Engineer: A phenylalanine follows two prolines on a loop of protein FAM72, and our antibody Fv sits over that site.

The target sequence is MRPHFRSKVVCILNCLHCSSQVCKRGMKAILLADTNIELFSTDAPPFGVQLVYDDYLTRNCQCRIRDVACLGCGNVIGYHVTQPCGPCMDACNNGHFWMFHVTEVNSHERPSGQGKLLLLKS

The starting binder is VH: EVKLVESGPELKKPGETVKISCKASGFDITKHIMNWVKQAPGKGLKWMGWISAVLSATTYADDFKGRFAFSLETSASTAYLQINNLKNEDTATYFCARYNITDSLLDYWGQGTTLTVSS VL: DIVMTQAPATLSVTPGDRVSLSCRASQSIDDLVYWYQQKSHESPRLLLKYASESLSGIPSRFSGSGSGSDFTLTINSVEPEDVGMYYCQNDWSQPLTFGGGTKLEIK

Structure prediction before any mutation:
């Protein structure tokens, strides 16, 4: 089987509610259980956020997640996978366990001044 | 103007407790994250963790879990670092620093509080 | 934890010299490195963010370069007031880790 790899655009994410910078390495993702739901994921633990409330099981699998809130304003803007289930680990695990809802953040390409997209290769 | 002013030097004996203050002016401490950094004599900077008024959130670096406690007095615009059961290795200068959550960086630092722990 | 390694430990220079201070991360951290100056008996002052971005109020003689795991702070023409310690800081992940520092001194 030949692997298919794509470079991903790396974005800075700001809280939509207060403009706090909540992630410096956001990458677009699609929820596998519902491909109409777009998310940002990150490979580095984000700053400026806090896990809130108790963890809970997802509706579509046995993954445990916790809500992620912005430290600038306290609004829930995403979630963290605290315990991935076996099927999810086996089927699709890119190592990104931090997710931001596209409706709760603004995104823009990294402001490094390079003039080109900041790309990741896995 | 943004300013962080720490409490004065402390001389303590092992087993005692110290509480270092960091008074903020020129900004609302409830809208930023306050960090603490240790610098032992002749040594580099070591991040201890942070505290935020939002969600009453704290994080401690592994070496500072247990005897170290961060707190905020928001009505006095003051952050505190408490160190219980002092040990000789706690001898250091302790800095408070503001993490600006809009720019994601430590932009303002207190002048440092020198703590000496000796028998 | 990400280890930041700085070299040299001490750099003795003459005013006007162009100098370079090295910082190496134990893994790739993109450009997420900050540089600080700490003068004797003072608190650290932020010089550069994102490895190379200048900040308001910082003299133009300070510049930065690098990405991935190798980073450099350059002082194009050292002035006597530049004496002090220089630290790089990981901004990739917590814990926020600093390099061991480079001491800049005048001959």
């Amino acid at each position: 089987m030949r692997p298919h790899f794509r470079s991903k655009v790396v974005c800075i994410l700001n809280c939509l509610h207060c403009s706090s910078q909540v992630c410096k390495r956001g990458m677009k993702a699609i929820l596998l259980a519902d491909t109409n739901i777009e998310l940002f994921s990150t490979d580095a633990p984000p700053f400026g956020v806090q896990l809130v409330y108790d963890d809970y099981l997802t509706r579509n699998c046995q993954c445990r997640i916790r809500d992620v809130a912005c430290l600038g304003c306290g609004n829930v803007i995403g979630y963290h996978v605290t315990q991935p289930c076996g099927p999810c680990m086996d089927a699709c695990n890119n190592g990104h366990f931090w997710m931001f809802h596209v409706t709760e953040v603004n995104s823009h390409e990294r402001p490094s001044g390079q003039g080109k997209l900041l790309l990741l290769k896995s | 103007e943004v300013k962080l002013v720490e409490s004065g030097p402390e001389l303590k004996k092992p087993g005692e407790t110290v509480k270092i203050s960091c008074k903020a002016s020129g900004f609302d401490i409830t809208k930023h994250i306050m960090n603490w950094v240790k610098q032992a004599p002749g040594k580099g900077l070591k991040w201890m963790g942070w505290i935020s008024a939002v969600l009453s959130a704290t994080t401690y670096a592994d070496d500072f879990k247990g005897r170290f406690a961060f707190s905020l007095e928001t009505s006095a615009s003051t952050a505190y670092l408490q160190i219980n059961n002092l040990k000789n290795e706690d001898t250091a200068t302790y800095f408070c620093a503001r993490y600006n959550i809009t720019d994601s960086l430590l932009d303002y630092w207190g002048q440092g509080t020198t703590l000496t722990v000796s028998s | 934890d990400i280890v930041m390694t700085q070299a040299p430990a001490t750099l003795s220079v003459t005013p006007g010299d162009r100098v370079s201070l090295s910082c190496r991360a134990s893994q790739s951290i993109d450009d997420l490195v900050y540089w600080y100056q700490q003068k004797s008996h003072e608190s650290p002052r932020l010089l550069l963010k994102y490895a190379s971005e200048s900040l308001s109020g910082i003299p133009s003689r300070f510049s930065g370069s690098g990405s991935g795991s190798d980073f450099t702070l350059t002082i194009n023409s050292v002035e006597p007031e530049d004496v002090g310690m220089y630290y790089c800081q990981n901004d990739w992940s917590q814990p926020l880790t600093f390099g061991g520092g480079t001491k800049l001194e005048i001959k």

Analyst: Nothing here has been made or tested; structures and binding effects alike are predictions. H: and L: mark the binder's heavy and light chains, and unprefixed residues are the target's. Numbering runs sequentially along each chain.

Engineer: Would L:Q94N + L:P95Q outcompete the starting design?

Analyst: Yes, it is predicted to, and it becomes the parent for further edits. In CDR-L3, L:Gln94 rests against Phe47. The shorter L:Asn94 keeps that contact, meets Pro45 and forms a backbone-to-backbone hydrogen bond with it. Position L:95 makes no steady contact either way, but removing proline may let the backbone settle closer, so either edit could be responsible.

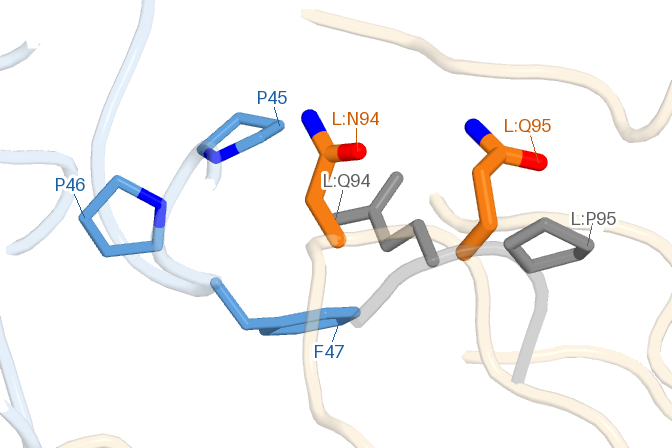
L:Q94N + L:P95Q beside Pro45, Pro46 and Phe47, with old side chains gray, new ones orange and target residues blue. Only one of the repeated predictions is pictured each time, with dashes for its possible hydrogen bonds; the discussion ignores those that don't recur across predictions.

Engineer: What does L:Y34Q + L:W92N do to binding?

Analyst: It weakens predicted binding, so the parent stays. L:Tyr34 in CDR-L1 hydrogen-bonds to Lys24, and L:Trp92 in CDR-L3 covers Arg25, Asp43 and Ala44. The smaller amides only graze those partners. H:Tyr99 picks up a bond to Lys24, apparently too little compensation for two lost rings.

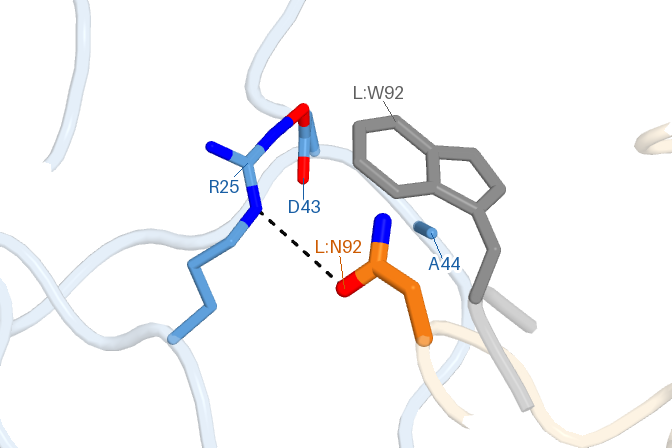
L:W92N with Arg25, Asp43 and Ala44.

Engineer: Say we introduce H:W50Y + H:I101T. Gain, loss or no real change?

Analyst: A predicted gain, and both edits carry forward. H:Tyr50 in CDR-H2 lies against Phe47 and Leu71, just as tryptophan does. H:Thr101 in CDR-H3 keeps the backbone bond to Gln21 but gives up isoleucine's contact with Ser20. Some packing on Lys24 and Asp43 also goes, so the contacts don't explain the improvement.

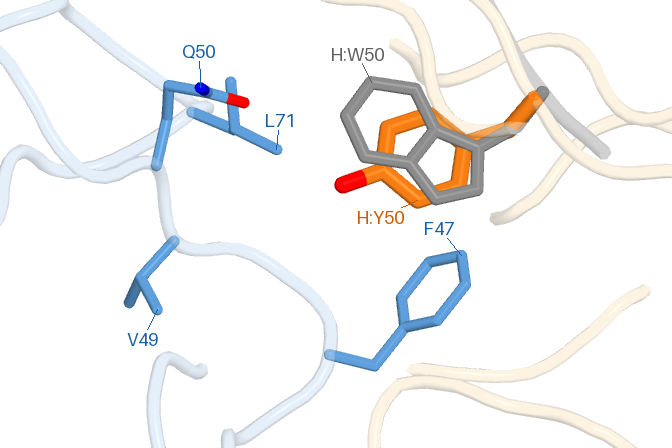
H:W50Y with Phe47, Val49, Gln50 and Leu71.

Engineer: What would you expect from H:Y99I + H:S104N?

Analyst: Stronger predicted binding, making this the new parent. Both sit in CDR-H3. H:Ile99 retains tyrosine's contact with Phe47. Where H:Ser104 bonds to Gln21 and Lys24, H:Asn104 bonds to the backbones of Gln21 and Phe47 and leans on Phe47. H:Thr101 gains a hydrogen bond to Ser20, and H:Asp103 a backbone bond to Lys24. An amide can both donate and accept hydrogen bonds, which may suit bridging two target loops, while isoleucine may leave it room.

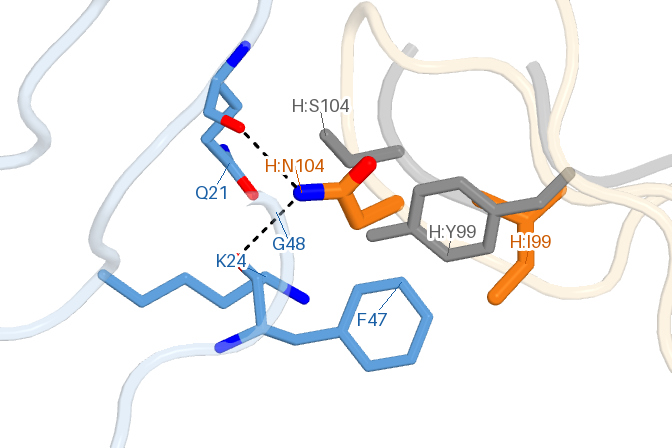
H:Y99I + H:S104N with Gln21, Lys24, Phe47 and Gly48.

Engineer: Identify the impact of L:L32G + L:S93G.

Analyst: Computed binding strength decreases, and the parent stands. L:Leu32 in CDR-L1 lies along Lys24 and Arg25, whereas glycine merely brushes Arg110. Position L:93 has little contact either way. Lys24 also loses L:Tyr34 and L:Tyr50, suggesting that the glycines remove support around it or loosen the loops.

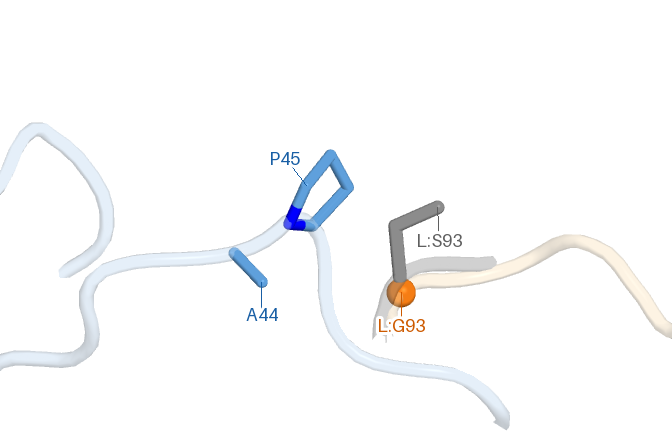
L:S93G with Ala44 and Pro45.

Engineer: Would L:L32Y + L:W92E beat the parent for the target?

Analyst: No, it is predicted to lose by a wide margin. L:Tyr32 keeps Lys24 and trades Arg25 for Ile12 and Arg110. L:Glu92 still touches Arg25 and adds salt bridges to it and Arg110. But L:Tyr50 leaves Lys24 and Arg110, and L:Asn94 leaves Phe47. The new charge pairs may not repay that lost packing and the cost of shedding water.

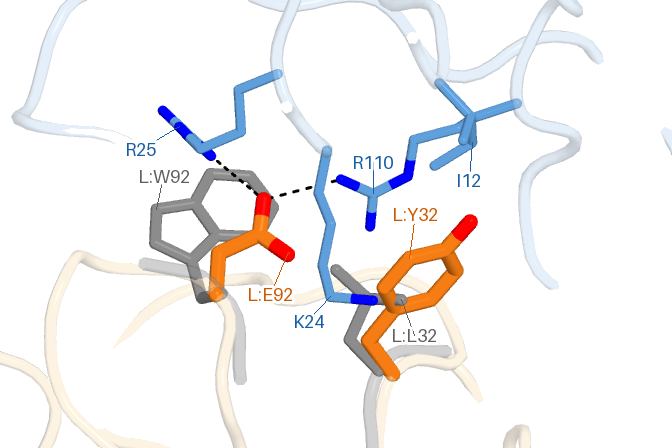
L:L32Y + L:W92E with Ile12, Lys24, Arg25 and Arg110, the old binder overlaid on the new pose.

Engineer: What does L:Y34Q + L:Y50N do?

Analyst: Nothing notable; modelled binding holds steady, and the parent is kept. L:Tyr34's bond to Lys24 goes, as does the packing of L:Tyr50, in CDR-L2, against Lys24 and Arg110. Neither amide finds a lasting partner. Arg110 instead meets L:Leu32 and forms a salt bridge with L:Asp30, which may compensate. This hints that L:W92N is the costlier half of the earlier pair containing L:Y34Q.

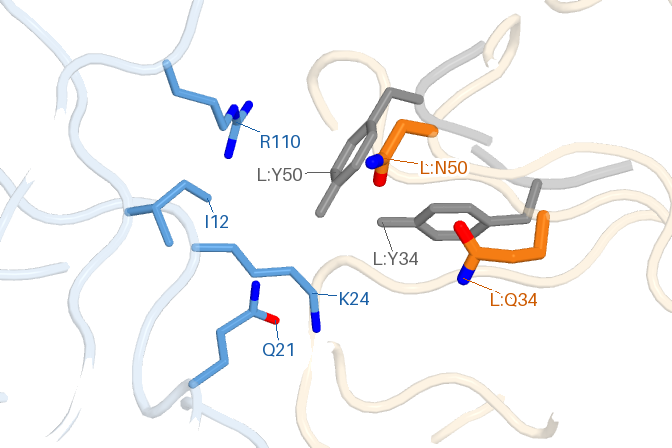
L:Y34Q + L:Y50N with Ile12, Gln21, Lys24 and Arg110.

Engineer: Suppose we put in L:L32M + L:D91T. Gain, loss or neither?

Analyst: A large predicted loss, so both are dropped. Methionine keeps leucine's contacts with Lys24 and Arg25. L:Asp91 in CDR-L3, however, forms a salt bridge with Lys24, which neutral threonine hardly reaches. Lys24 also loses its bonds to L:Tyr34 and H:Asp103. Leaving the lysine without its countercharge is the likeliest cause, though the edits aren't separated.

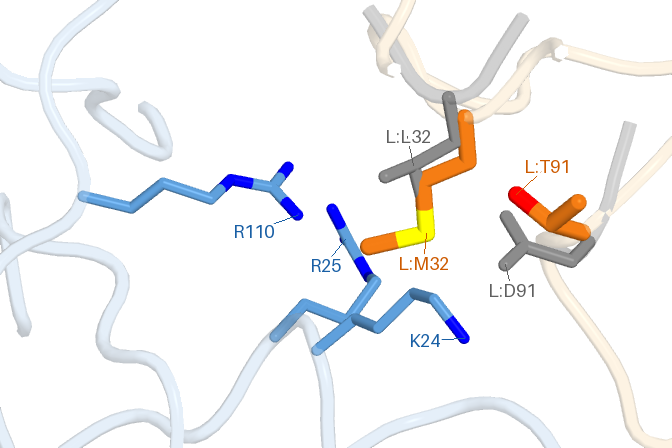
L:L32M + L:D91T with Lys24, Arg25 and Arg110.

Engineer: What do you expect L:D30N + L:W92L to do, if anything?

Analyst: I expect weaker binding, so the parent remains. In CDR-L1, L:Asp30 touches Leu118, while L:Asn30 hydrogen-bonds to Arg25 and the Leu119 backbone. L:Leu92 keeps Arg25 and adds Ala44, but H:Thr101 loses its Ser20 bond. The contacts give no clear reason; perhaps a flat aromatic ring suits arginine better than leucine does.

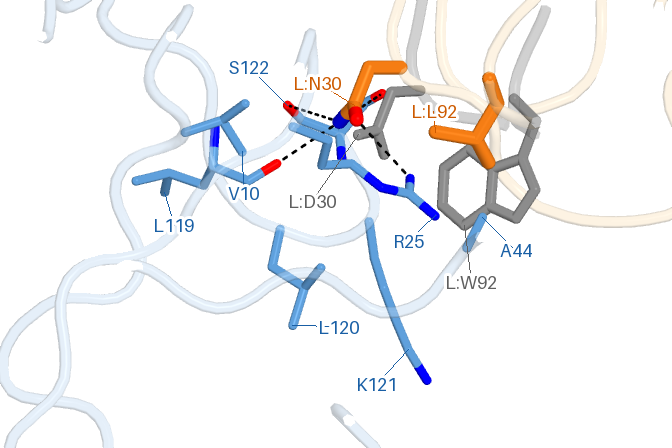
L:D30N + L:W92L with target residues including Arg25, Ala44 and Leu119.

Engineer: What is the impact of H:T101V + L:N94K?

Analyst: Predicted binding strength decreases, and neither is kept. Valine matches threonine's shape, retaining the Ser20 packing and Gln21 backbone bond, but has no hydroxyl to bond with Ser20. L:Lys94 holds Pro45 and swaps packing on Phe47 for bonds to the Phe47 and Val49 backbones. H:Asn104 loses its own Phe47 bond, so the lysine may be competing with it.

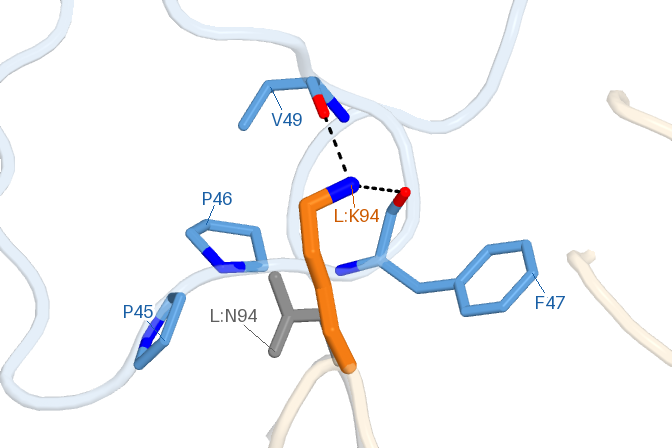
L:N94K with Pro45, Pro46, Phe47 and Val49.

Engineer: Would H:N104R + L:S52P outcompete the parent?

Analyst: No, it is predicted to fall far behind. H:Arg104 touches Gln21 and Phe47 but keeps only the Gln21 hydrogen bond, and H:Thr101's bond to Ser20 disappears. In CDR-L2, L:Pro52 rests on Gly113, which serine only skims. Arginine may be too long to bridge the loops, although proline could also strain CDR-L2.

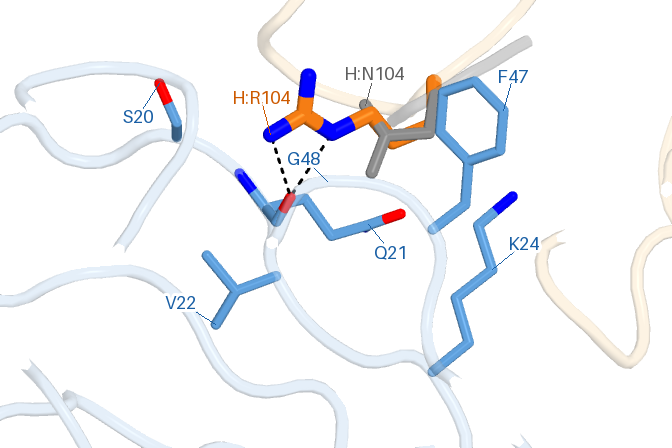
H:N104R with target residues including Ser20, Gln21 and Phe47.

Engineer: How does H:A57L + L:Y50W affect binding?

Analyst: It weakens modelled binding, leaving the parent in place. H:Leu57 in CDR-H2 meets only Gln50, as alanine does, while its neighbours rearrange around Leu71 and Val52. L:Trp50 scarcely reaches tyrosine's partners, Lys24 and Arg110, and L:Tyr34 loses its Lys24 bond. The added bulk seems to disturb the existing fit.

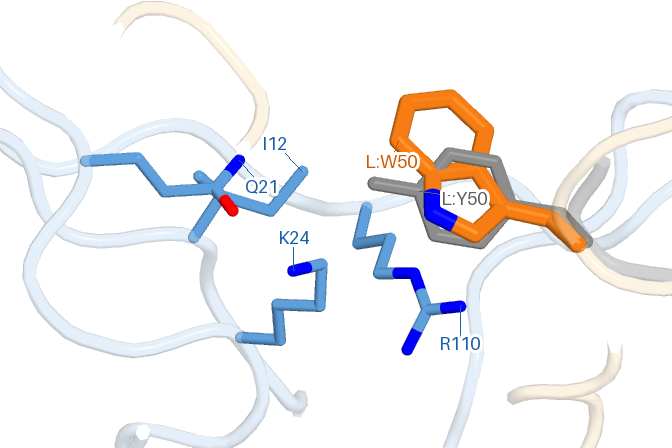
L:Y50W with Ile12, Gln21, Lys24 and Arg110.

Engineer: Say we make L:D31E + L:S52L. Gain, loss or no real change?

Analyst: No real change is predicted, so the parent stays. L:Asp31 in CDR-L1 pairs with Arg110, whereas the longer glutamate lies against Ser112. L:Asp30 takes over the salt bridge, which may cover the loss. L:Leu52, like serine, only brushes Gly113.

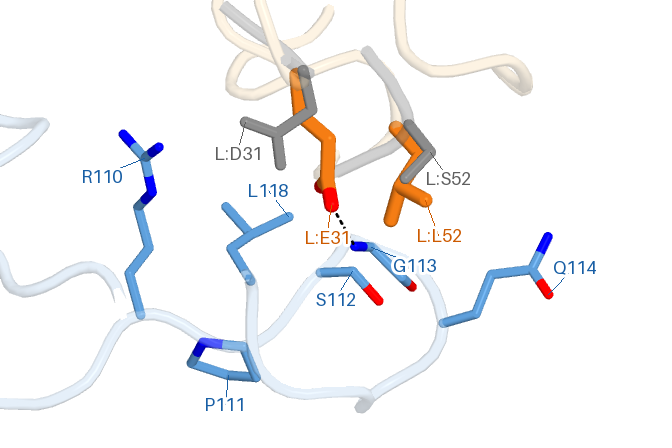
L:D31E + L:S52L with target residues including Arg110, Ser112 and Gly113.

Engineer: What would you expect H:Y50W + H:I99W to do?

Analyst: Weaken binding greatly, by the prediction. H:Trp50 keeps Phe47 and Leu71, and H:Trp99 keeps Phe47. But H:Asn104 loses both bridging bonds and turns to Lys24, which loses its bond with H:Asp103. Two bulky rings beside Phe47 plausibly crowd CDR-H3 out of position.

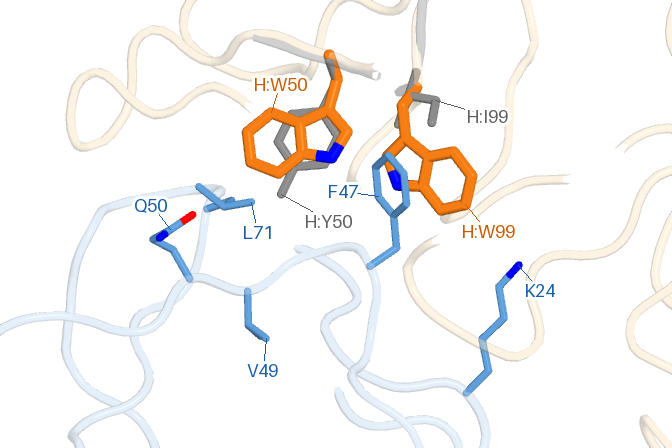
H:Y50W + H:I99W with target residues including Lys24, Phe47 and Leu71.

Engineer: Which design is best overall?

Analyst: The one carrying H:W50Y + H:Y99I + H:I101T + H:S104N + L:Q94N + L:P95Q. It is predicted to bind far better than the start, with a confidently modelled interface.

Its sequence is VH: EVKLVESGPELKKPGETVKISCKASGFDITKHIMNWVKQAPGKGLKWMGYISAVLSATTYADDFKGRFAFSLETSASTAYLQINNLKNEDTATYFCARINTTDNLLDYWGQGTTLTVSS VL: DIVMTQAPATLSVTPGDRVSLSCRASQSIDDLVYWYQQKSHESPRLLLKYASESLSGIPSRFSGSGSGSDFTLTINSVEPEDVGMYYCQNDWSNQLTFGGGTKLEIK

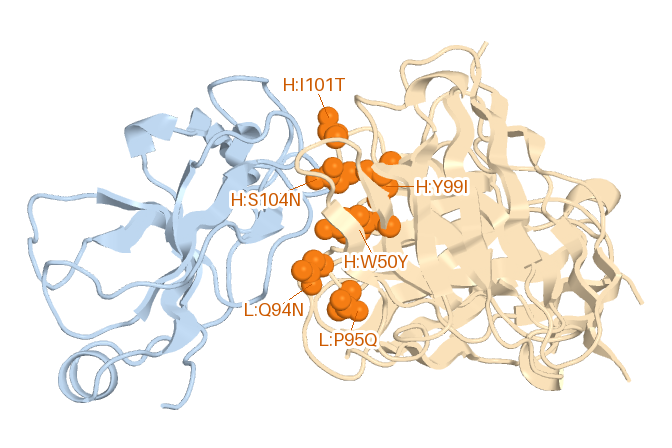
The final complex, with the target pale blue, the binder pale orange and side chains that differ from the start as orange spheres.

Engineer: So what does this target want from a binder?

Analyst: The edits come in pairs, so single-position preferences are inferences. The predictions favor surrounding Phe47 with H:Ile33, H:Tyr50, H:Ile99 and L:Leu96, with hydrophobic CDR-H2 residues over the Leu71 region. They favor short polar side chains nearby: H:Asn104 bridging Gln21 and Phe47, H:Thr101 bonding to Ser20, and L:Asn94 against Pro45.

On the basic patch, they favor an acid at L:91 for Lys24, leucine at L:32 and tryptophan at L:92 against Arg25. Arg110 seems content with an acid at either L:30 or L:31, and L:Tyr34 and L:Tyr50 can give way together to amides. They disfavor neutralizing L:91, stripping L:32 or L:92, placing long basic side chains at H:104 or L:94, and crowding Phe47 with tryptophans.